# Side-chain changes in a minibinder against fungal ribosomal protein L22e

The target is fungal ribosomal protein L22e.

Target sequence: MVAGTGTPKKGQKVTKKYIINATQPTNDRIFDPSAFATFLQQRIKVEGRTGNLGDAITVSNLGDGRIEIVSHQEFSGRYLKYLTKKFLKKQQLRDWLRVVATAKGEYSLKFFNVVGDEGEEDED

Starting binder sequence: NRARIEREYRAFAVANVLRPDYLLALKGHIERLARKYGLSKREARRLYQKYKAMMKRLAREVRRALQ

Predicted structure:
């Protein structure tokens, strides 16, 4: 962005894009990306209320096991990770899947590695 | 209990390999084995990955035979 057109100002909306990559567990059919997208649409708070995303946040199932979240308001990756872990717990998948940050704005749902992953701290 | 677990897997695999969701069914089977035989979470995860690889190979072989 050049010439000040891309410079955020106080009170200006900032667009961020997040990807949840659940390709592996979706291919195994143990993770339902449509159910996850619906869960996010119902649970993300906008102005202190859930269920009212409007134009502020768009949740899209990309059809290949990736879920895209586009936010035009304040929406942290930490909040997305929290909601993702909450969904996994609700679906009884926390013993099987971990949520790993794989790039800026991207999280992957991965199976625990039998050799190297036993030290990952569980969140409740 | 290893021999019993392998025998139960083979019976499960034959019965379920053509289901579209056979890996979800395998996860359920492993959860049942873990309760029955007192398997740790680590061992259950290891068995899932082992049997997933075996069952995917079986699924390919069976589907090829049906063409």
């Amino acid at each position: 962005m050049v010439a000040g057109t891309g410079t955020p100002k106080k009170g200006q909306k900032v667009t961020k894009k997040y990807i949840i990559n659940a390709t592996q567990p979706t291919n195994d059919r143990i993770f339902d990306p449509s159910a996850f997208a619906t869960f996010l649409q119902q649970r993300i708070k906008v102005e202190g209320r859930t269920g009212n995303l409007g134009d502020a946040i768009t949740v899209s199932n990309l059809g290949d096991g990736r879920i895209e979240i586009v936010s035009h308001q304040e929406f942290s990756g930490r909040y997305l990770k929290y909601l993702t872990k909450k969904f996994l717990k609700k679906q009884q998948l926390r013993d099987w899947l971990r949520v790993v940050a794989t790039a800026k704005g991207e999280y992957s749902l991965k199976f625990f590695n039998v050799v190297g992953d036993e030290g990952e701290e569980d969140e409740d | 209990n290893r021999a019993r677990i392998e025998r139960e897997y083979r019976a499960f695999a034959v019965a379920n390999v053509l289901r579209p969701d056979y890996l979800l069914a395998l996860k359920g089977h492993i959860e049942r084995l873990a309760r029955k035989y007192g398997l740790s979470k680590r061992e259950a995860r290891r068995l899932y990955q082992k049997y997933k690889a075996m069952m995917k190979r079986l699924a390919r072989e069976v589907r090829r035979a049906l063409q």

Every structure described here, and every gain, loss or tie in binding, is computed rather than measured.

## 1. E31->S and R46->V

Following E31->S and R46->V, predicted binding is greatly reduced. In the starting binder, which serves as the baseline, E31 on helix 2 hydrogen-bonds to and lies against target W96, while R46 on helix 3 rests on target V114. The shorter replacements may fall short of these partners, but the variant cannot be placed reliably on the target.

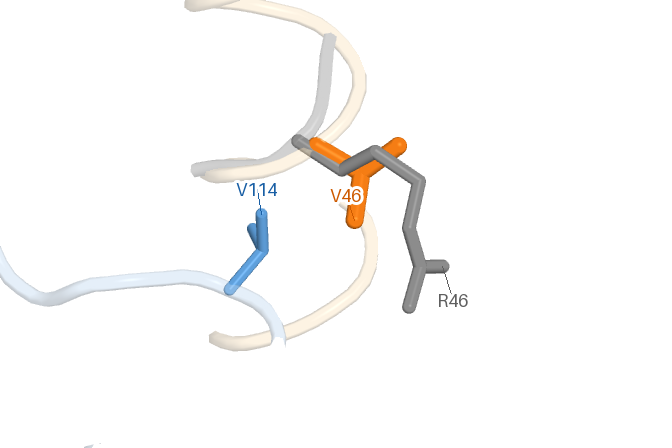
R46->V near target V114, overlaid on the baseline pose, with the old side chain gray, the new one orange and the target blue. Only one of the repeated predictions is pictured each time, with dashes for its possible hydrogen bonds; some don't hold up in repeat predictions, and the text doesn't count them.

## 2. P20->Y and Y48->R

Under P20->Y and Y48->R, the interface is expected to become much weaker. Binder P20, in a loop, only grazes target R29, whereas Y48 on helix 3 hydrogen-bonds to target D28 and sits against target W96 and F111. No dependable pose emerges, though a charged arginine plausibly suits these aromatic neighbours poorly.

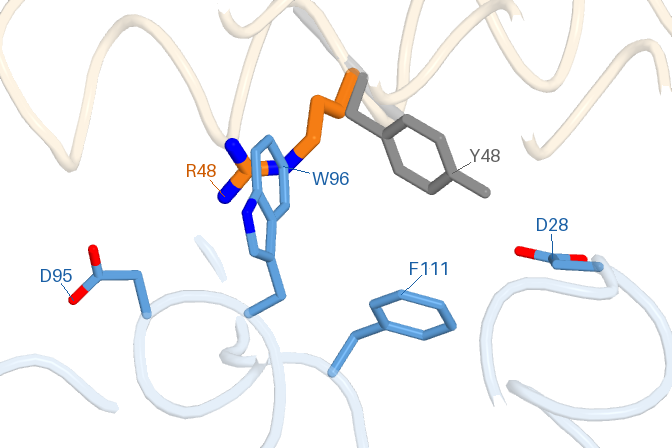
Y48->R overlaid on the baseline pose, with target D28, D95, W96 and F111.

## 3. K27->H and Y48->I

According to the model, K27->H with Y48->I likely diminishes binding sharply. Binder K27 on helix 2 lies across target I30 and W96. Histidine has less reach, and isoleucine lacks the ring and hydroxyl of Y48. Either change could loosen the packing around target W96, although the new arrangement is uncertain.

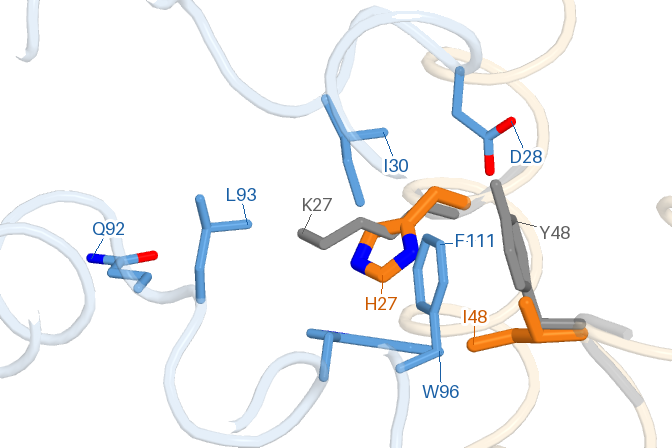
K27->H and Y48->I overlaid on the baseline pose, near target D28, I30, W96 and F111.

## 4. E31->F and R42->Y

Against the baseline, E31->F with R42->Y is predicted to lose heavily on binding. The variant has no trustworthy pose. Phenylalanine cannot reproduce the hydrogen bond from E31 to target W96, nor can tyrosine replace the salt bridge from R42, on helix 3, to target E118. Lost polar contacts or added bulk may be responsible.

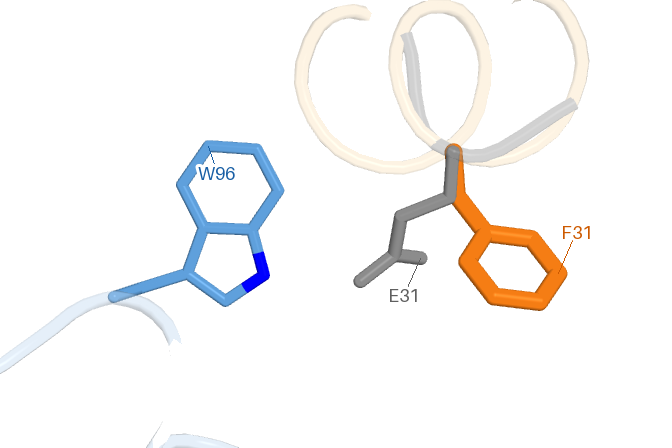
E31->F overlaid on the baseline pose, beside target W96.

## 5. R45->L and Q49->L

If R45->L and Q49->L are introduced, the computed verdict for binding is improvement. On helix 3, L45 gives up arginine's hydrogen bond to the backbone of target D95, but keeps contact with target W96 and F112 and adds V114. One turn along, L49 settles against target F111, which glutamine only brushed.

The added nonpolar packing seems to outweigh both the lost backbone bond and the withdrawal of binder E31 from target W96, though neither leucine can be credited alone. Both enter the baseline.

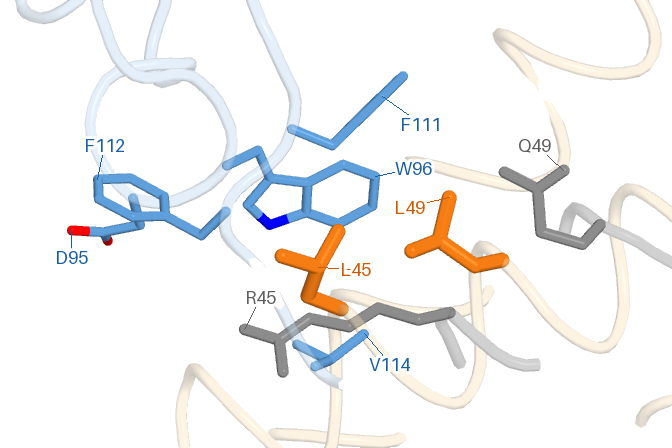
R45->L and Q49->L with target D95, W96, F111, F112 and V114.

## 6. L45->V and Y48->R

After L45->V and Y48->R, the binder is predicted to bind far more loosely, with no well-defined placement. Valine may be too short to span target W96, F112 and V114 as leucine does. Arginine again puts a charge where a ring met target W96 and F111, which suggests a shared cause with variant 2.

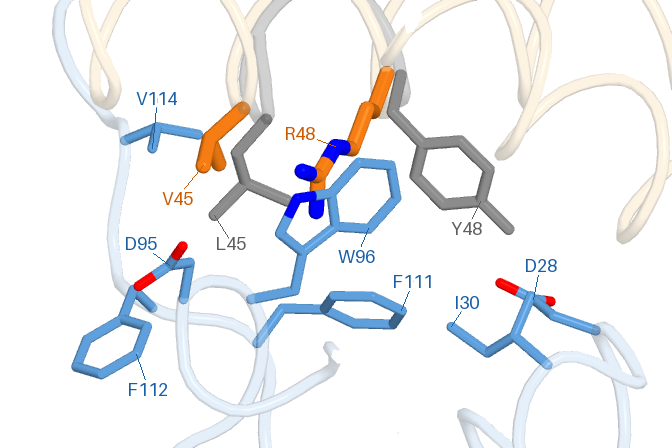
Y48->R and L45->V overlaid on the baseline pose, near target D28, W96, F111, F112 and V114.

## 7. K27->I and Y48->F

Following K27->I and Y48->F, predicted binding is essentially unaltered. I27 retains lysine's contacts with target I30 and W96 but not L93. F48 stays against target W96 and F111 and, lacking a hydroxyl, loses the hydrogen bond to target D28.

Elsewhere, binder L23 reaches target I30 and binder E31 regains target W96, while binder L49 and K52 lose their packing against target F111 and D28, respectively. Gains and losses appear to cancel, and the baseline is retained.

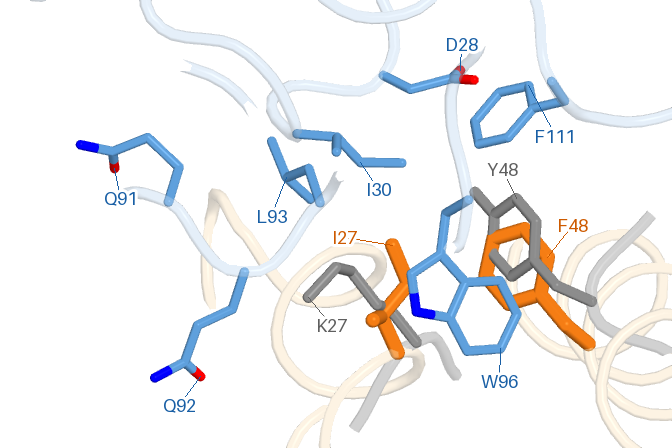
K27->I and Y48->F with target D28, I30, L93, W96 and F111.

## 8. L23->I and I30->V

Under L23->I and I30->V, the modelled interface becomes much weaker. Both positions lie on helix 2, where binder L23 touches target D28 and binder I30 touches target W96. Moving a branch point and removing a methyl group are small alterations, so the fit here may depend closely on shape. Without a reliable pose, this remains conjecture.

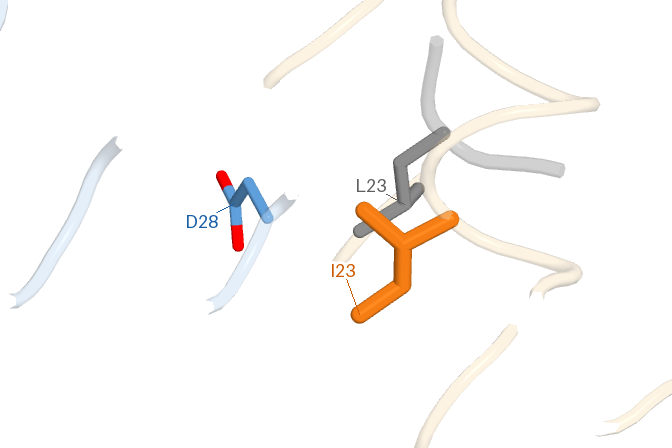
L23->I beside target D28.

## 9. R42->E and L49->S

The model indicates that R42->E with L49->S likely diminishes binding. In the baseline, R42 leans on target V114 and L49 on target F111. Neither replacement holds a lasting contact, and the return of binder E31 to target W96 does not compensate. Serine probably offers too little nonpolar surface, while glutamate may be repelled by the target's acidic tail.

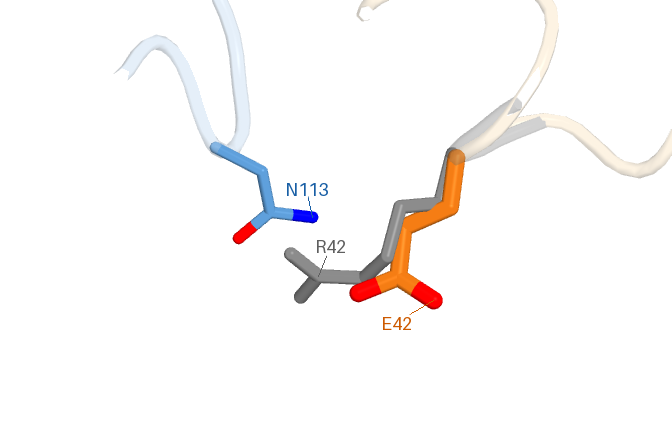
R42->E near target N113, with the baseline binder overlaid on the new pose.

## 10. L24->I and R42->Y

Against the baseline, L24->I with R42->Y is expected to lose on binding by a wide margin. Binder L24 on helix 2 contacts target I30, and binder R42 contacts target V114; where their replacements sit is unresolved. Tyrosine at 42 again accompanies a large loss, but altered branching at 24 could also contribute.

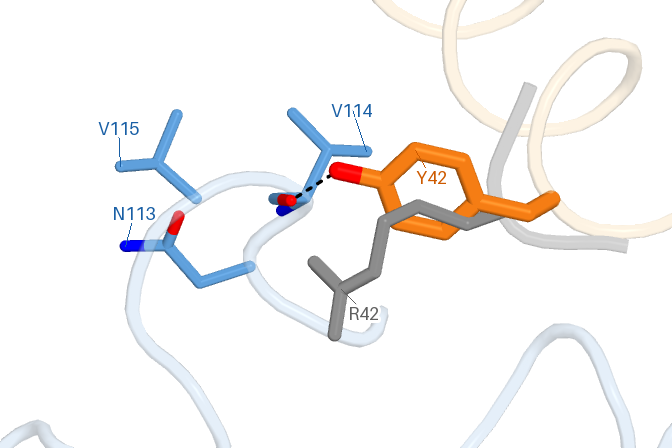
R42->Y with target N113, V114 and V115.

## 11. D21->G and L45->Y

If D21->G and L45->Y are introduced, the predicted verdict is severe impairment. Binder D21 only skims target R29, but glycine could make its loop more flexible. Tyrosine may be too broad and rigid for the space L45 fills among target W96, F112 and V114. The model offers no firm pose to distinguish these explanations.

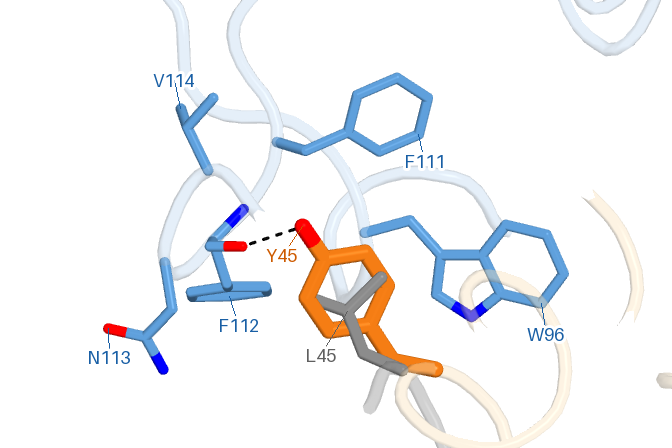
L45->Y with target W96, F111, F112, N113 and V114.

## 12. K27->I and L45->R

After K27->I and L45->R, the binder is predicted to bind tighter. I27 presents a wholly nonpolar side chain to target I30 and W96, giving up L93. The restored R45 leaves target V114 but recovers its hydrogen bond to the target D95 backbone while lying along W96 and F112. Arginine seems suited to this site because it combines a long aliphatic stem with a hydrogen-bonding tip.

Binder P20 and L23 gain packing against target R29 and I30, respectively, and binder E31 again hydrogen-bonds to target W96. Target D28 loses its hydrogen bond from binder Y48 and its packing with binder K52. Both changes are carried forward, their separate contributions unknown.

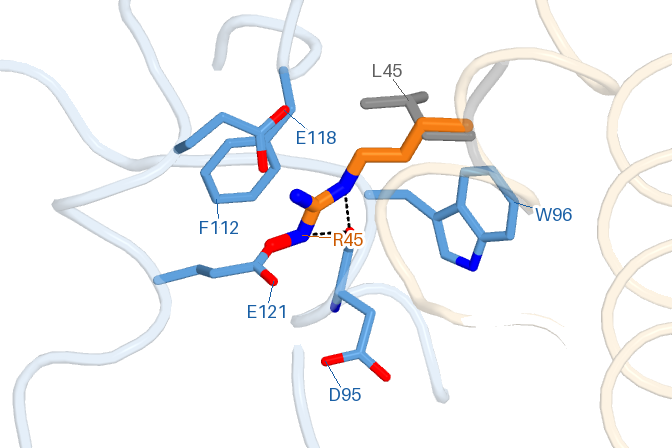
L45->R near target D95, W96 and F112, with the previous binder overlaid on the new pose.

## 13. P20->D and Y48->F

Following P20->D and Y48->F, predicted binding is enhanced. Binder Y48 no longer bonds to target D28 in this baseline, so phenylalanine may shed an unneeded hydroxyl while keeping the ring against target W96 and F111. D20 touches target R29 less than proline did, although their opposite charges could attract. Binder L49 also gains contact with target N113. The pair joins the baseline.

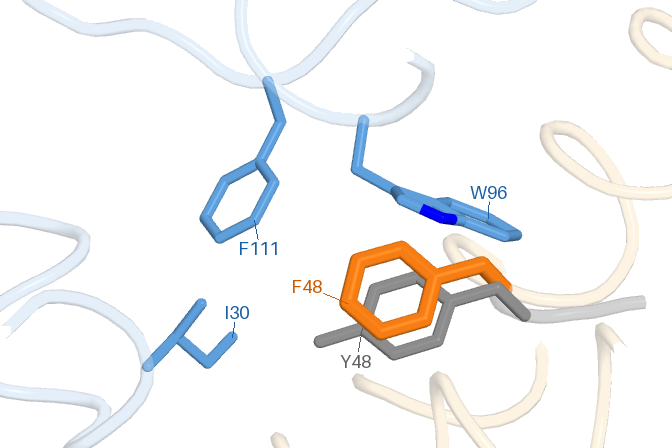
Y48->F with target I30, W96 and F111.

## 14. L23->K and R42->E

Under L23->K and R42->E, the interface is expected to become weaker. K23 keeps leucine's contacts with target D28 and I30 and adds a salt bridge to D28, while E42 loses arginine's faint contact with target V114. The binder also shifts, and its L24 leaves target I30. The new salt bridge apparently cannot offset the disturbed packing or the negative charge at 42.

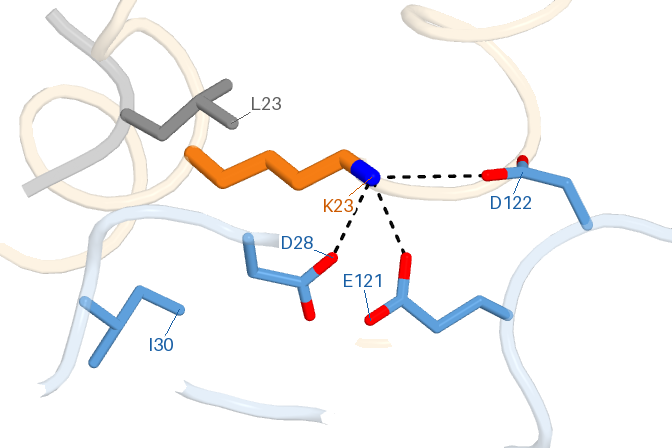
L23->K with target D28, I30, E121 and D122.

## 15. R45->K and K56->Y

From what the model says, R45->K with K56->Y likely diminishes binding greatly. K45 touches target D95 but lacks arginine's backbone hydrogen bond and its packing against target W96 and F112, suggesting that charge alone is insufficient. Farther along helix 3, Y56 forfeits a salt bridge to target D28 and finds no stable partner. A new contact between binder L49 and target F112 does not make up the difference.

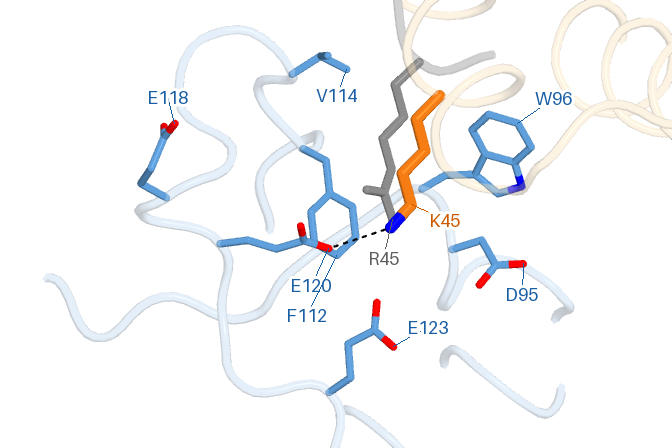
R45->K near target D95, W96, F112 and V114.

## 16. D21->L and K56->Q

Against the baseline, D21->L with K56->Q loses heavily on computed binding. Binder position 21 remains at the fringe of target R29, while neutral Q56 reduces the salt bridge with target D28 to a glancing contact. Binder L24 also parts from target I30. Together with variant 15, this suggests that the charge at 56 matters, although neither variant isolates it.

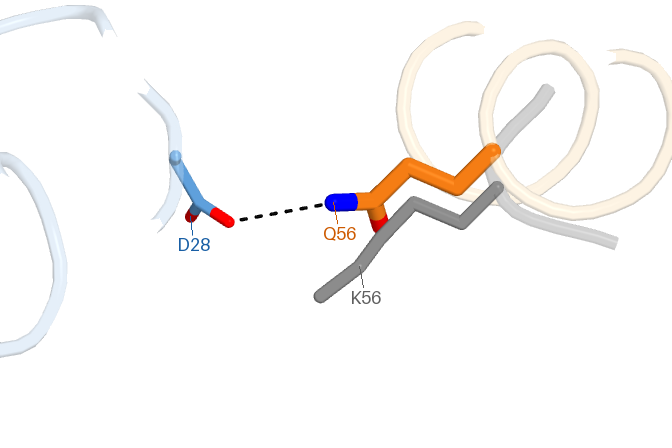
K56->Q beside target D28.

## 17. I27->V and F48->H

If I27->V and F48->H are introduced, the modelled verdict is a large impairment, with no credible pose. Binder I27 covers target I30 and W96, and binder F48 covers target W96 and F111. A smaller aliphatic group and a more polar ring probably match this hydrophobic patch less well.

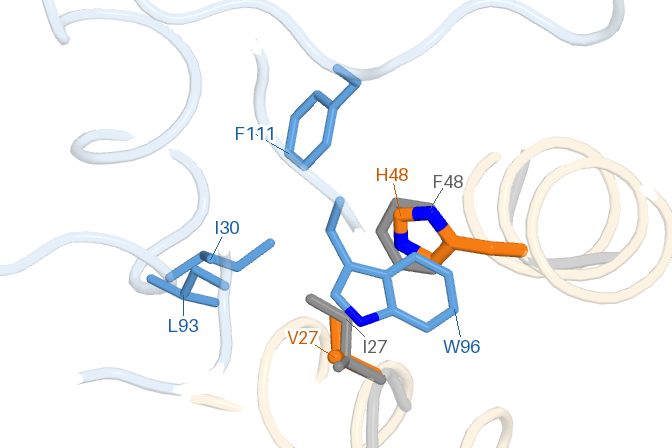
F48->H and I27->V overlaid on the baseline pose, with target I30, L93, W96 and F111.

## 18. D21->P and R46->K

After D21->P and R46->K, the binder is predicted to bind more loosely. P21 and K46 turn marginal contacts into closer packing against target R29 and V114, respectively, so the local contacts do not explain the decline. Binder L24 again separates from target I30, which may contribute. The baseline stands.

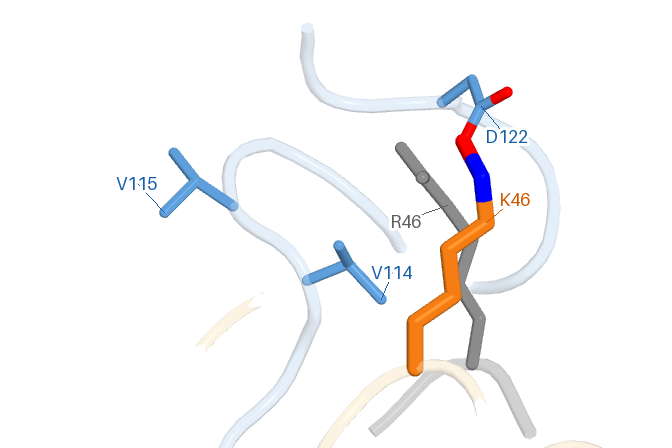
R46->K with target V114, V115 and D122.

## The resulting design and the target's preferences

Variant 13 is the best design overall and is predicted to bind far better than the start, through a confidently modelled interface. It carries P20->D, K27->I, Y48->F and Q49->L.

Final binder sequence: NRARIEREYRAFAVANVLRDDYLLALIGHIERLARKYGLSKREARRLFLKYKAMMKRLAREVRRALQ

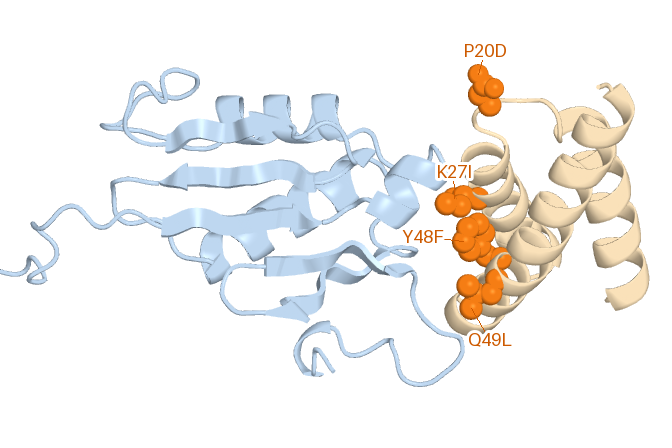
The final complex, with the target pale blue, the binder pale orange and side chains that differ from the start as orange spheres.

The predictions favor a hydrophobic centre built around target W96 and its neighbours I30 and F111. Binder L23, L24, I27 and I30 supply aliphatic packing, F48 supplies a nonpolar ring, and L49 extends the surface to target N113 and V114. At binder position 45, leucine is tolerated, but the best design uses arginine, which both packs and bonds to the target D95 backbone. Polar contacts surround this centre: binder E31 hydrogen-bonds to target W96, binder K41 forms a salt bridge with target D95, and binder K52 and K56 do so with target D28.

Because the changes come in pairs, advice on single positions is inferred. With that caveat, the predictions favor avoiding arginine, isoleucine or histidine at binder position 48, valine, tyrosine or lysine at 45, and glutamate or tyrosine at 42. They also favor keeping the binder's D21, its positive charge at 56 and the shapes of its aliphatic residues on helix 2.